The target was Hfq, a bacterial RNA-binding protein, and the binder was a nanobody of 116 residues.

Target sequence: MPFKLQETFLNTARKQRIRVSIYLVNGIRLQGRIRSFDTYTILLDDGRNQTLVFKHAITTIIPSERIEFKFLGGGEEQQGAEAGTQTAEGEIDPNAL

Starting nanobody: EVKLVESGGGLVQPGGSLRLSCAASGSNSNLDIMGWYRQTPGKQRDLVADITSGGGPYYGDSVKGRFTISRDNTKNTVYLQMNSLKPEDTAVYYCYGESPGDKRYWGQGTQVTVSS

This is the structural model for those sequences.
């Protein structure tokens, strides 16, 4: 039962306004900040355009800054506007890529 | 309600340097993100660099290592130090800002020309 690494990564990057590069299976790189995400998608915003990215099309997400996780292994905290995710500091929905 | 005013553009020889400044003014001019995009004729605006109020900078690939972004939160001002300028850096540079409510602001742009 690992903490939910994907959700924690995405939510931390979103909350901290960290720019990410998202690499797609077809080799295209998208850049921007994560505005929201749910089980299947990420809403990416590059200051000019919004792109809804389907997670199954993603190979790699590279943050522009090191992501630092709080309380690894001690608890899970999920904050933000992810659809289907509780805002209380309880259960975190897993997200598959 | 927020106004962005750029300064520091101009003509410079290849290998030269310029420093751009952009000051935010008006009600609620505290911006989460400030930075620059640039545009050449016939192309979309491309991100040059931006920086969060906490000081986390991000650079476009073509300028990384040559440009340095910084901000002074007390003056609501962002700076772009552009070193080792190349003809490919010639563009209109637009100041960009984003408030905590995700409202976006753009300046009117300042011309940077790198030409021998």
């Amino acid at each position: 039962m690992p903490f939910k690494l994907q959700e924690t990564f995405l939510n931390t990057a979103r909350k901290q306004r960290i720019r990410v590069s998202i690499y797609l299976v077809n080799g295209i790189r998208l850049q921007g900040r994560i505005r929201s995400f749910d089980t299947y998608t990420i809403l990416l915003d590059d200051g000019r355009n919004q792109t809804l990215v389907f997670k199954h099309a993603i190979t790699t997400i590279i943050p522009s800054e090191r992501i630092e996780f709080k309380f690894l292994g001690g608890g899970e905290e999920q904050q933000g506007a992810e659809a289907g995710t509780q805002t209380a500091e309880g259960e975190i929905d897993p997200n598959a890529l | 309600e927020v106004k962005l005013v750029e300064s520091g553009g101009g003509l410079v020889q290849p290998g030269g340097s310029l420093r751009l400044s952009c000051a935010a003014s008006g009600s609620n001019s505290n911006l989460d993100i400030m930075g620059w995009y640039r545009q050449t004729p016939g192309k979309q605006r491309d991100l040059v660099a931006d920086i969060t109020s906490g000081g986390g900078p991000y650079y476009g690939d073509s300028v990384k290592g040559r440009f340095t972004i910084s901000r002074d939160n007390t003056k609501n001002t962002v700076y772009l130090q552009m070193n080792s300028l190349k003809p490919e850096d010639t563009a209109v540079y637009y100041c960009y800002g984003e408030s905590p409510g995700d409202k976006r602001y753009w300046g009117q742009g300042t011309q940077v020309t790198v030409s021998s």

The site on Hfq spanned Q16 to R19, where a helix ran into a loop, a strand from R29 to R35, the stretch from D45 to N49, and the loop residues S64 and E65. It was rich in arginine, with a few acidic side chains. Numbering is sequential along each chain and follows no antibody scheme.

All structures and binding changes here were computed, not measured. Each step applied its edits to the current lead, the best design up to that point. At first this was the starting nanobody, which had no reliably predicted position on Hfq.

## Step 1: D50->Y/R104->T

The binder's D50 in CDR2 became tyrosine and its R104 in CDR3 became threonine; neither original residue had dependable contacts. The predicted interface was less stable. The variant had no trustworthy pose to explain why, and the edits were dropped.

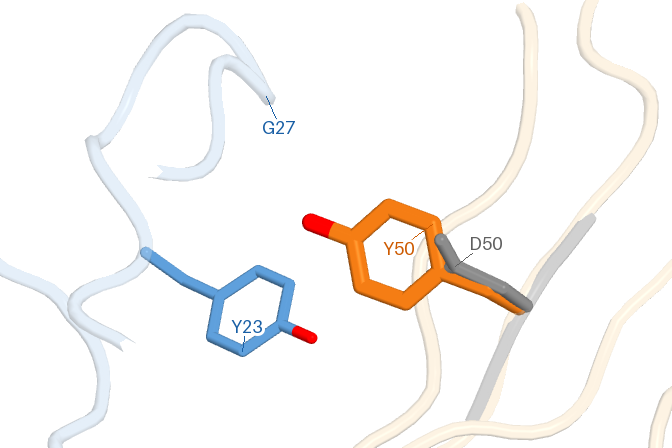
D50->Y is overlaid near target Y23 and G27, with the old side chain gray, the new one orange and target residues blue. These views use one predicted model apiece and draw its polar contacts as dashes; the description keeps to bonds found in a majority of the models.

## Step 2: D50->Y/E98->D

The same tyrosine was paired with a shorter acid at binder position 98 in CDR3, where contacts were also unknown. The complex was predicted to form less readily. Its geometry remained uncertain, and the starting design stayed the current lead.

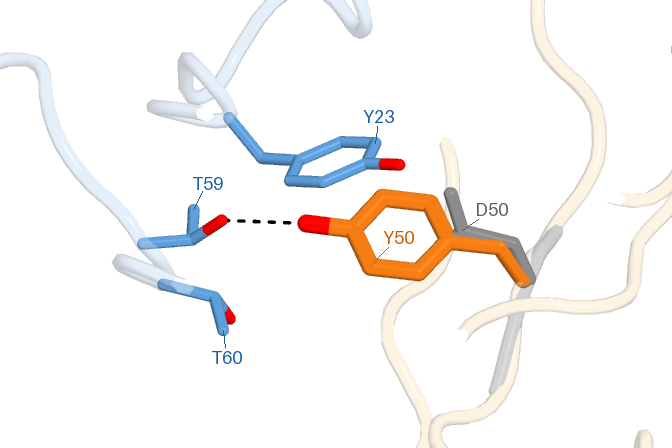
An overlay shows D50->Y with target Y23, T59 and T60.

## Step 3: D50->Q/E98->D/R104->Y

Still without contacts to go on, this step made the binder's D50 a neutral amide, shortened E98 and put an aromatic ring at 104. The set was predicted to be detrimental to binding and was discarded. No reliable pose emerged to suggest a cause.

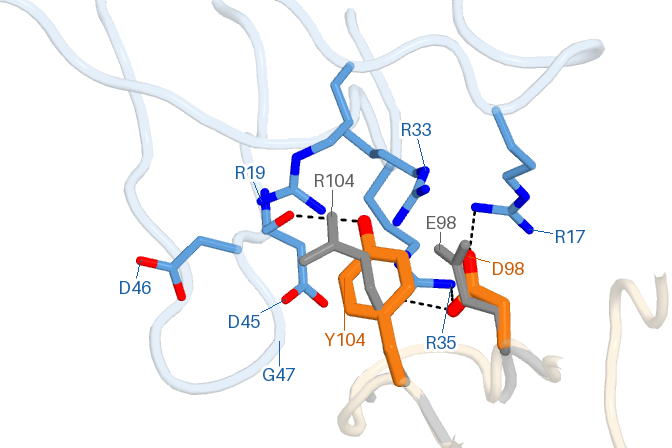
R104->Y and E98->D are overlaid near target residues including R17, R33, R35 and D45.

## Step 4: D50->T/Y58->F/Y96->R

The binder lost the charge of D50 and the hydroxyl of Y58, while Y96 in CDR3 became arginine; none had established partners. Set against the current lead, the variant was a weaker predicted binder. Its placement was too doubtful to interpret, and it was set aside.

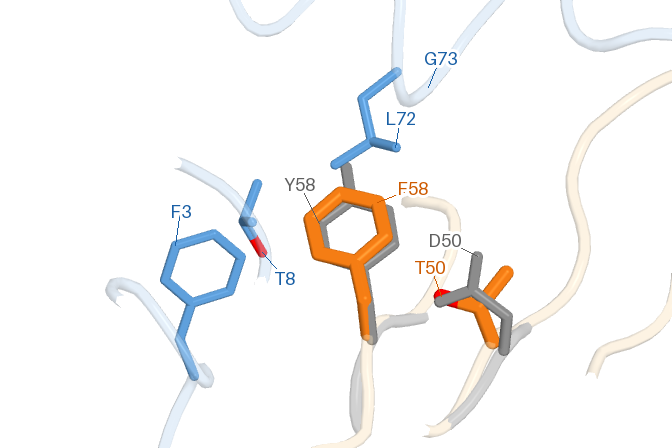
An overlay shows Y58->F and D50->T with target F3, T8, L72 and G73.

## Step 5: I33->E/R104->T

An acid replaced the binder's hydrophobic I33 in CDR1, and threonine replaced R104, both at positions with undefined contacts. The modelled grip on Hfq was looser than before, and the pose stayed unresolved. A more negative binder might seem suited to an arginine-rich site, but net charge apparently was not enough. Neither edit was kept.

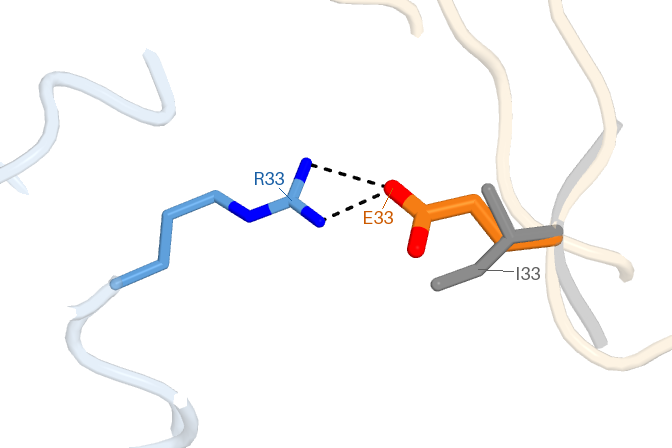
I33->E is overlaid beside target R33.

## Step 6: D32->E/G54->R/P100->R

This step lengthened the binder's D32 in CDR1 and put arginines in place of G54 in CDR2 and P100 in CDR3, none of which had assignable contacts. The predicted interface was more stable, and the variant became the current lead.

A credible pose now appeared. Binder E32 rested against target R17, and R100 formed a backbone hydrogen bond with the same residue. Binder R54 lay along target Q16 and hydrogen-bonded to its backbone. Arginine offers reach that glycine lacks, and replacing proline frees the backbone, so either may have helped, but the edits were not tested separately.

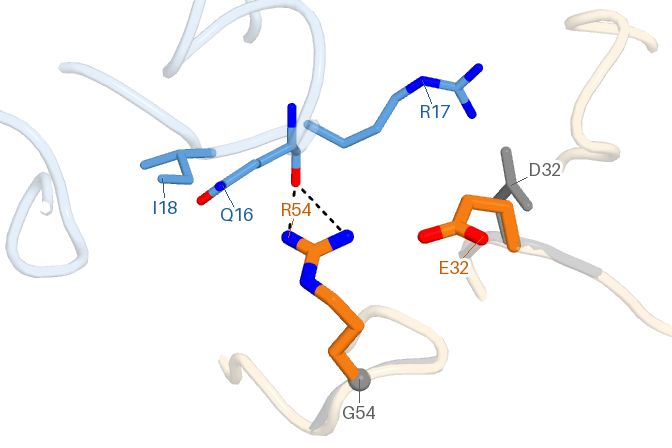
An overlay shows G54->R and D32->E with target Q16, R17 and I18.

## Step 7: D102->W/R104->K

Tryptophan replaced binder D102, which had formed salt bridges with target R17 and R35. Lysine replaced binder R104, which had paired with target D45 but sat near the like charge of R35. The complex was predicted to form far more readily, and both edits were carried forward.

W102 spread across target R17, R33, I34, R35 and D45, while K104 kept the bridge to D45 and touched G47. Binder E98 switched its salt bridge from target R35 to R17, also coming near the acidic D45, and binder S99 gained a backbone hydrogen bond to R17. Arginines have flat faces and aliphatic stems that suit a broad aromatic ring, so this packing may have outweighed the lost salt bridges. Less repulsion at 104 may also have contributed.

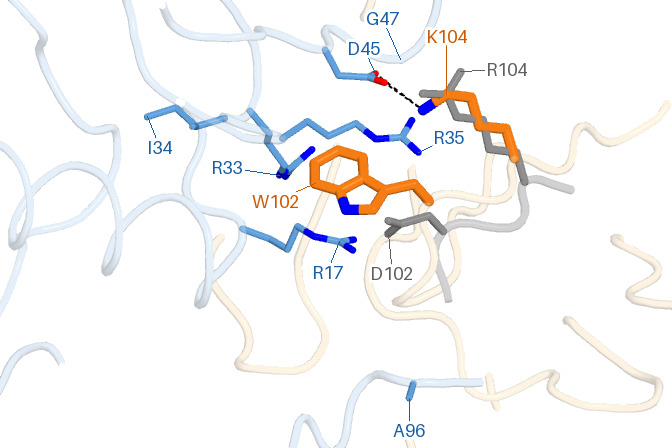
D102->W and R104->K are shown with target residues including R17, R33, I34, R35, D45 and G47.

## Step 8: R54->W/Y96->F

Binder R54, which held target Q16 and formed a salt bridge with E65, became tryptophan. Binder Y96, which only grazed target G47, became phenylalanine. The pair was predicted to be strongly detrimental to binding and was rejected.

The nanobody could no longer be placed reliably. Tryptophan cannot supply the charge that paired with E65, making position 54 the likelier cause, though the lost hydroxyl at 96 could have mattered too.

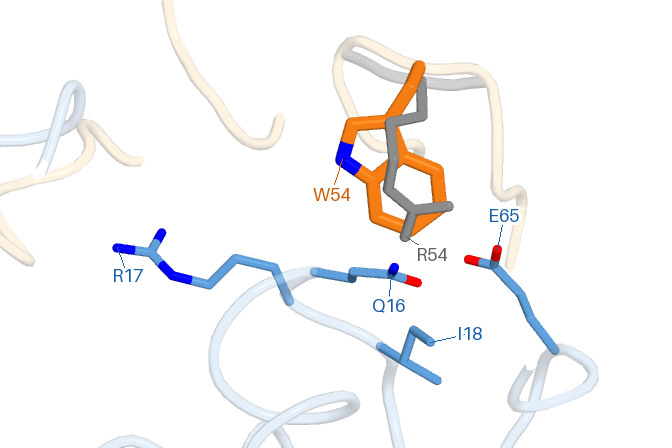
R54->W is overlaid near target Q16, R17, I18 and E65.

## Step 9: E32->Q/D50->R/Y58->F

This step neutralized binder E32, which leaned on target R17, and reversed the charge of D50, which bridged to target R19 and R33. It also removed the hydroxyl from Y58, which touched target R19, Q31 and S64 and hydrogen-bonded to Q31. The variant was a far weaker predicted binder, so the current lead stood.

No dependable pose remained. An arginine at 50 would probably repel the target arginines, and phenylalanine cannot make tyrosine's side-chain hydrogen bond.

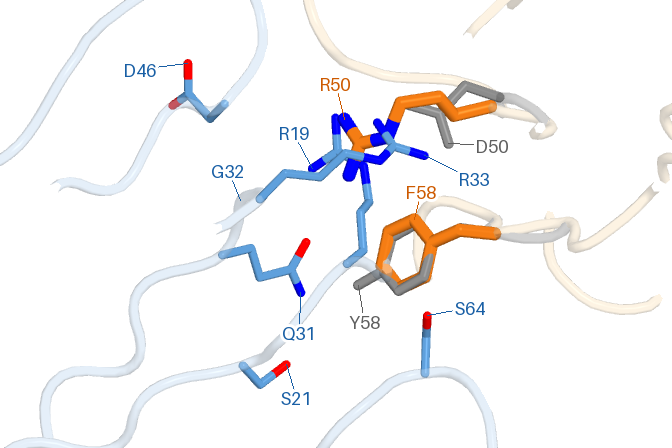
An overlay shows Y58->F and D50->R with target residues including R19, Q31, R33 and S64.

## Step 10: G56->Q/S99->G

Binder G56, in faint contact with target E65, became glutamine, while S99, with its backbone hydrogen bond to target R17, became glycine. The predicted grip was looser, and the edits were dropped.

Q56 settled against E65, but G99 scarcely reached R17. Binder R100 also lost its backbone bond to R17, and framework D61 lost a salt bridge to target R29. Glycine may have left this part of CDR3 too flexible to hold its hydrogen bonds.

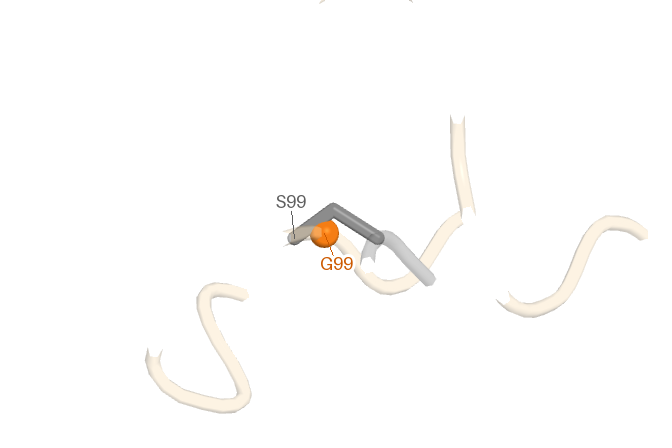
S99->G is shown with no target residue close enough to be drawn.

## Step 11: I33->V/G56->V/S99->Q

Binder I33, which lay against target R17 and R33, was trimmed to valine. G56, at the edge of target E65, also became valine, and S99, backbone-bonded to target R17, became glutamine. The modelled interface was more stable, making this the current lead.

V33 kept its contact with R33 but not R17, V56 made fuller contact with E65, and Q99 preserved the backbone bond. Compared with step 10, filling the space at 56 without loosening CDR3 may have been the advantage, although no single edit could be credited.

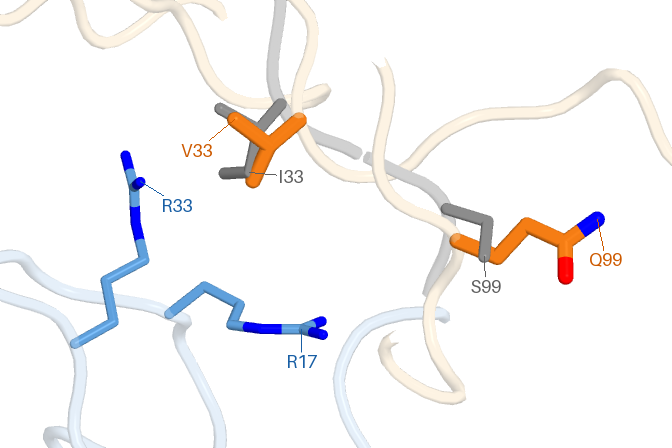
I33->V and S99->Q are shown with target R17 and R33.

## Step 12: D50->Y/R54->A

Tyrosine replaced binder D50, the partner of target R19 and R33, and alanine replaced R54, the partner of target Q16 and E65. The complex was predicted to form far less readily, and the variant was discarded.

Its pose became uncertain. Both edits removed charges that complemented Hfq, which plausibly left CDR2 poorly anchored.

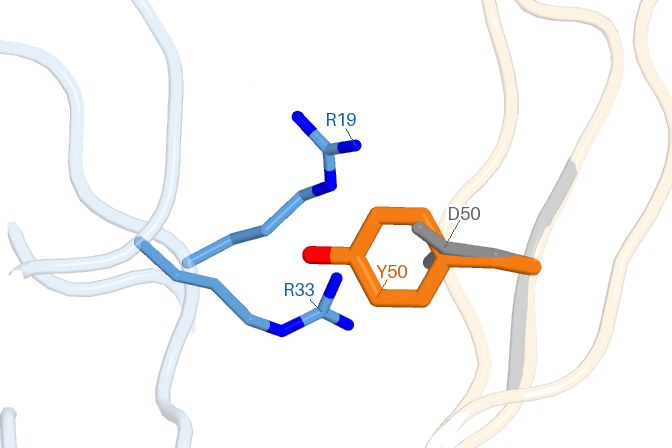
D50->Y is overlaid beside target R19 and R33.

## Step 13: S53->I/R100->W/K104->R

Binder S53, with no consistent target contact, became isoleucine. R100, backbone-bonded to target R17, became tryptophan, and K104, paired with target D45, reverted to arginine. The combination was predicted to be highly detrimental to binding and was not kept.

Without a reliable pose, the cause stayed open. The added bulk may have disturbed the loops, or R104 may have revived its repulsion with target R35.

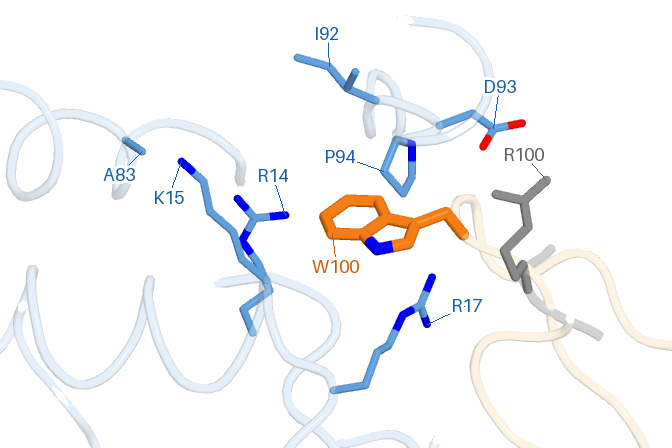
R100->W is shown with target residues including R14, K15 and R17.

## Step 14: V56->R/Q99->D/W102->Y

Binder V56, against target E65, became arginine, and Q99, backbone-bonded to target R17, became aspartate. W102, covering the target patch around R33 and R35, became tyrosine. The variant was a much weaker predicted binder than the current lead, which was retained.

The pose shifted. R56 hydrogen-bonded to target Q16 and formed a salt bridge with E65, but binder R54 lost its hold on both, so the new arginine seemed merely to replace its neighbour. D99 only brushed R17. Y102 reached R17 and R35 but missed target R33, I34 and D45, suggesting that the smaller ring covered too little of the patch.

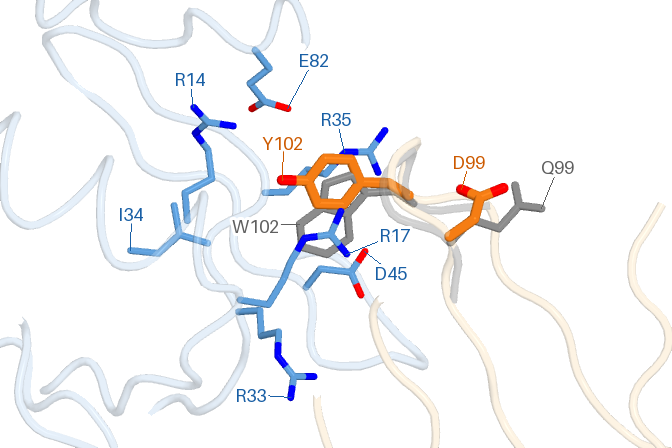
W102->Y and Q99->D are shown with target residues including R17, R33, I34, R35 and D45.

## Step 15: V56->R/Q99->D/W102->F

The same binder edits beside target E65 and R17 were repeated, now with phenylalanine replacing the broadly packed W102. The predicted grip was far looser, and the edits were again dropped.

This time no convincing pose formed. Neither smaller ring fared well, but both came with R56 and D99, so the loss could not be assigned to position 102 alone.

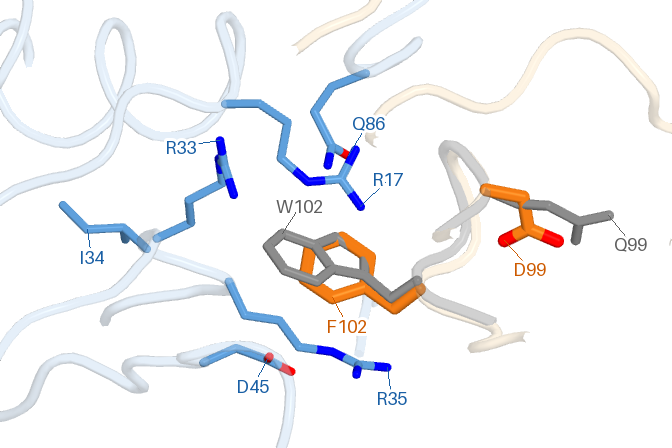
An overlay shows W102->F and Q99->D with target residues including R17, R33, I34, R35 and D45.

## Step 16: E32->L/D50->Y/S53->G

Binder E32, resting on target R17, became leucine, and D50, bridging to target R19 and R33, became tyrosine. S53, which lacked a steady partner, became glycine. The predicted interface was far less stable, leaving the current lead unchanged.

The variant had no dependable placement. As in steps 9 and 12, removing the acid at 50 was a likely cause, though other edits always accompanied it.

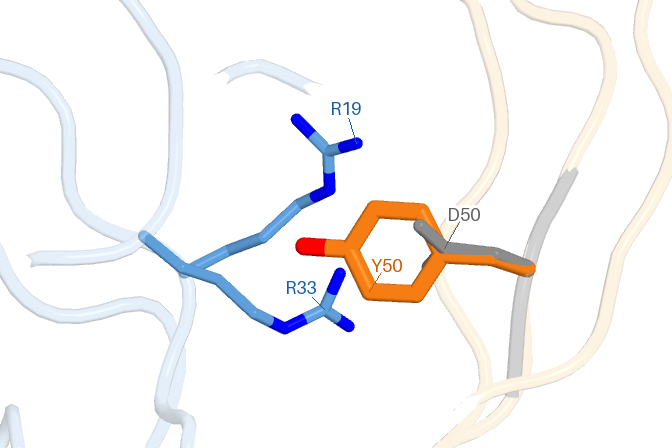
An overlay shows D50->Y with target R19 and R33.

## Step 17: V33->I/E98->S

Binder V33, touching target R33, returned to isoleucine. Binder E98, which paired with target R17 while lying near the like-charged D45, became serine. The complex was predicted to form much less readily, and neither edit was kept.

I33 still touched R33, but S98 made no lasting contact, and framework Y37 lost its packing against target R48. Since earlier leads had accommodated isoleucine, the missing salt bridge was the likelier cause. It apparently mattered more than any repulsion from D45.

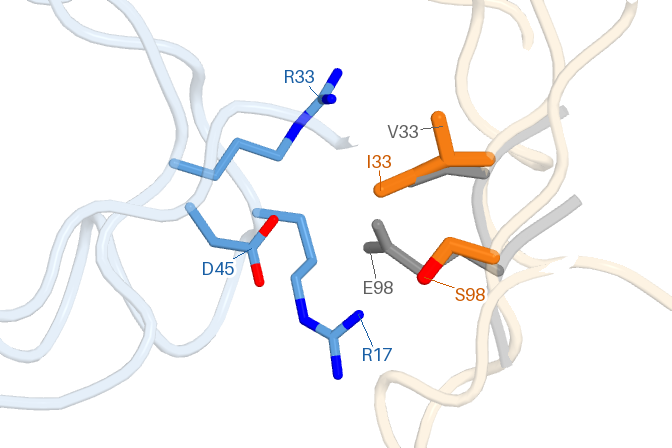
V33->I and E98->S are shown with target R17, R33 and D45.

## Step 18: E32->A/V33->F

Binder E32, against target R17, was cut back to alanine, and V33, against target R33, was enlarged to phenylalanine. The pair was predicted to be strongly detrimental to binding and was rejected.

The pose could not be resolved. Alanine may have given up useful packing, while the ring may have crowded a space suited to a smaller side chain.

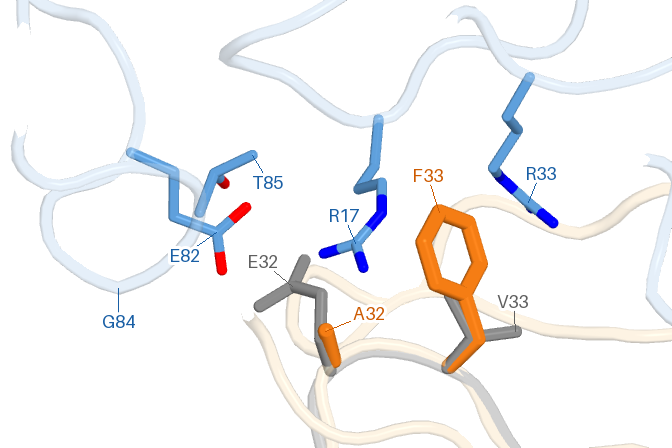
V33->F and E32->A are overlaid near target residues including R17 and R33.

## The resulting design

The best design was the lead from step 11, carrying D32->E/I33->V/G54->R/G56->V/S99->Q/P100->R/D102->W/R104->K. Its predicted binding was far better than that of the start, with moderate confidence in the modelled interface.

Final sequence: EVKLVESGGGLVQPGGSLRLSCAASGSNSNLEVMGWYRQTPGKQRDLVADITSRGVPYYGDSVKGRFTISRDNTKNTVYLQMNSLKPEDTAVYYCYGEQRGWKKYWGQGTQVTVSS

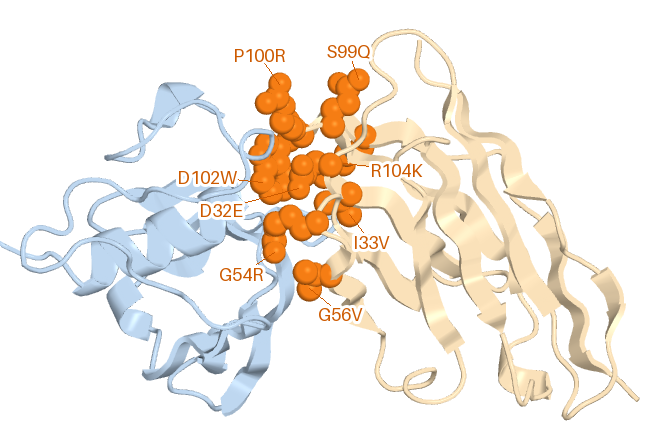
The whole final complex is shown with Hfq pale blue, the binder pale orange and side chains that differ from the start as orange spheres.

The predictions favored meeting Hfq's arginines with both acids and aromatic rings. Binder D50 paired with target R19 and R33, and E98 with target R17. The broad W102 covered the target patch around R33 and R35, while Y58 engaged target R19 and Q31. Positive charges suited binder positions facing target acids, with R54 at E65 and K104 at D45.

Around these anchors, the favored binder had compact valines at 33 and 56, and it held target R17 through E32 packing and backbone hydrogen bonds at 99 and 100. Its unedited framework also took part, with Y37, Q44 and R45 at target R48, and D61 at target R29.

Because edits always came in groups, the rules for single positions remain inferences. The predictions disfavored variants that removed the binder's charges at 50, 54 or 98, shrank the ring at 102, put glycine or aspartate at 99, added an arginine at 56, or placed bulky aromatics at 33 or 100.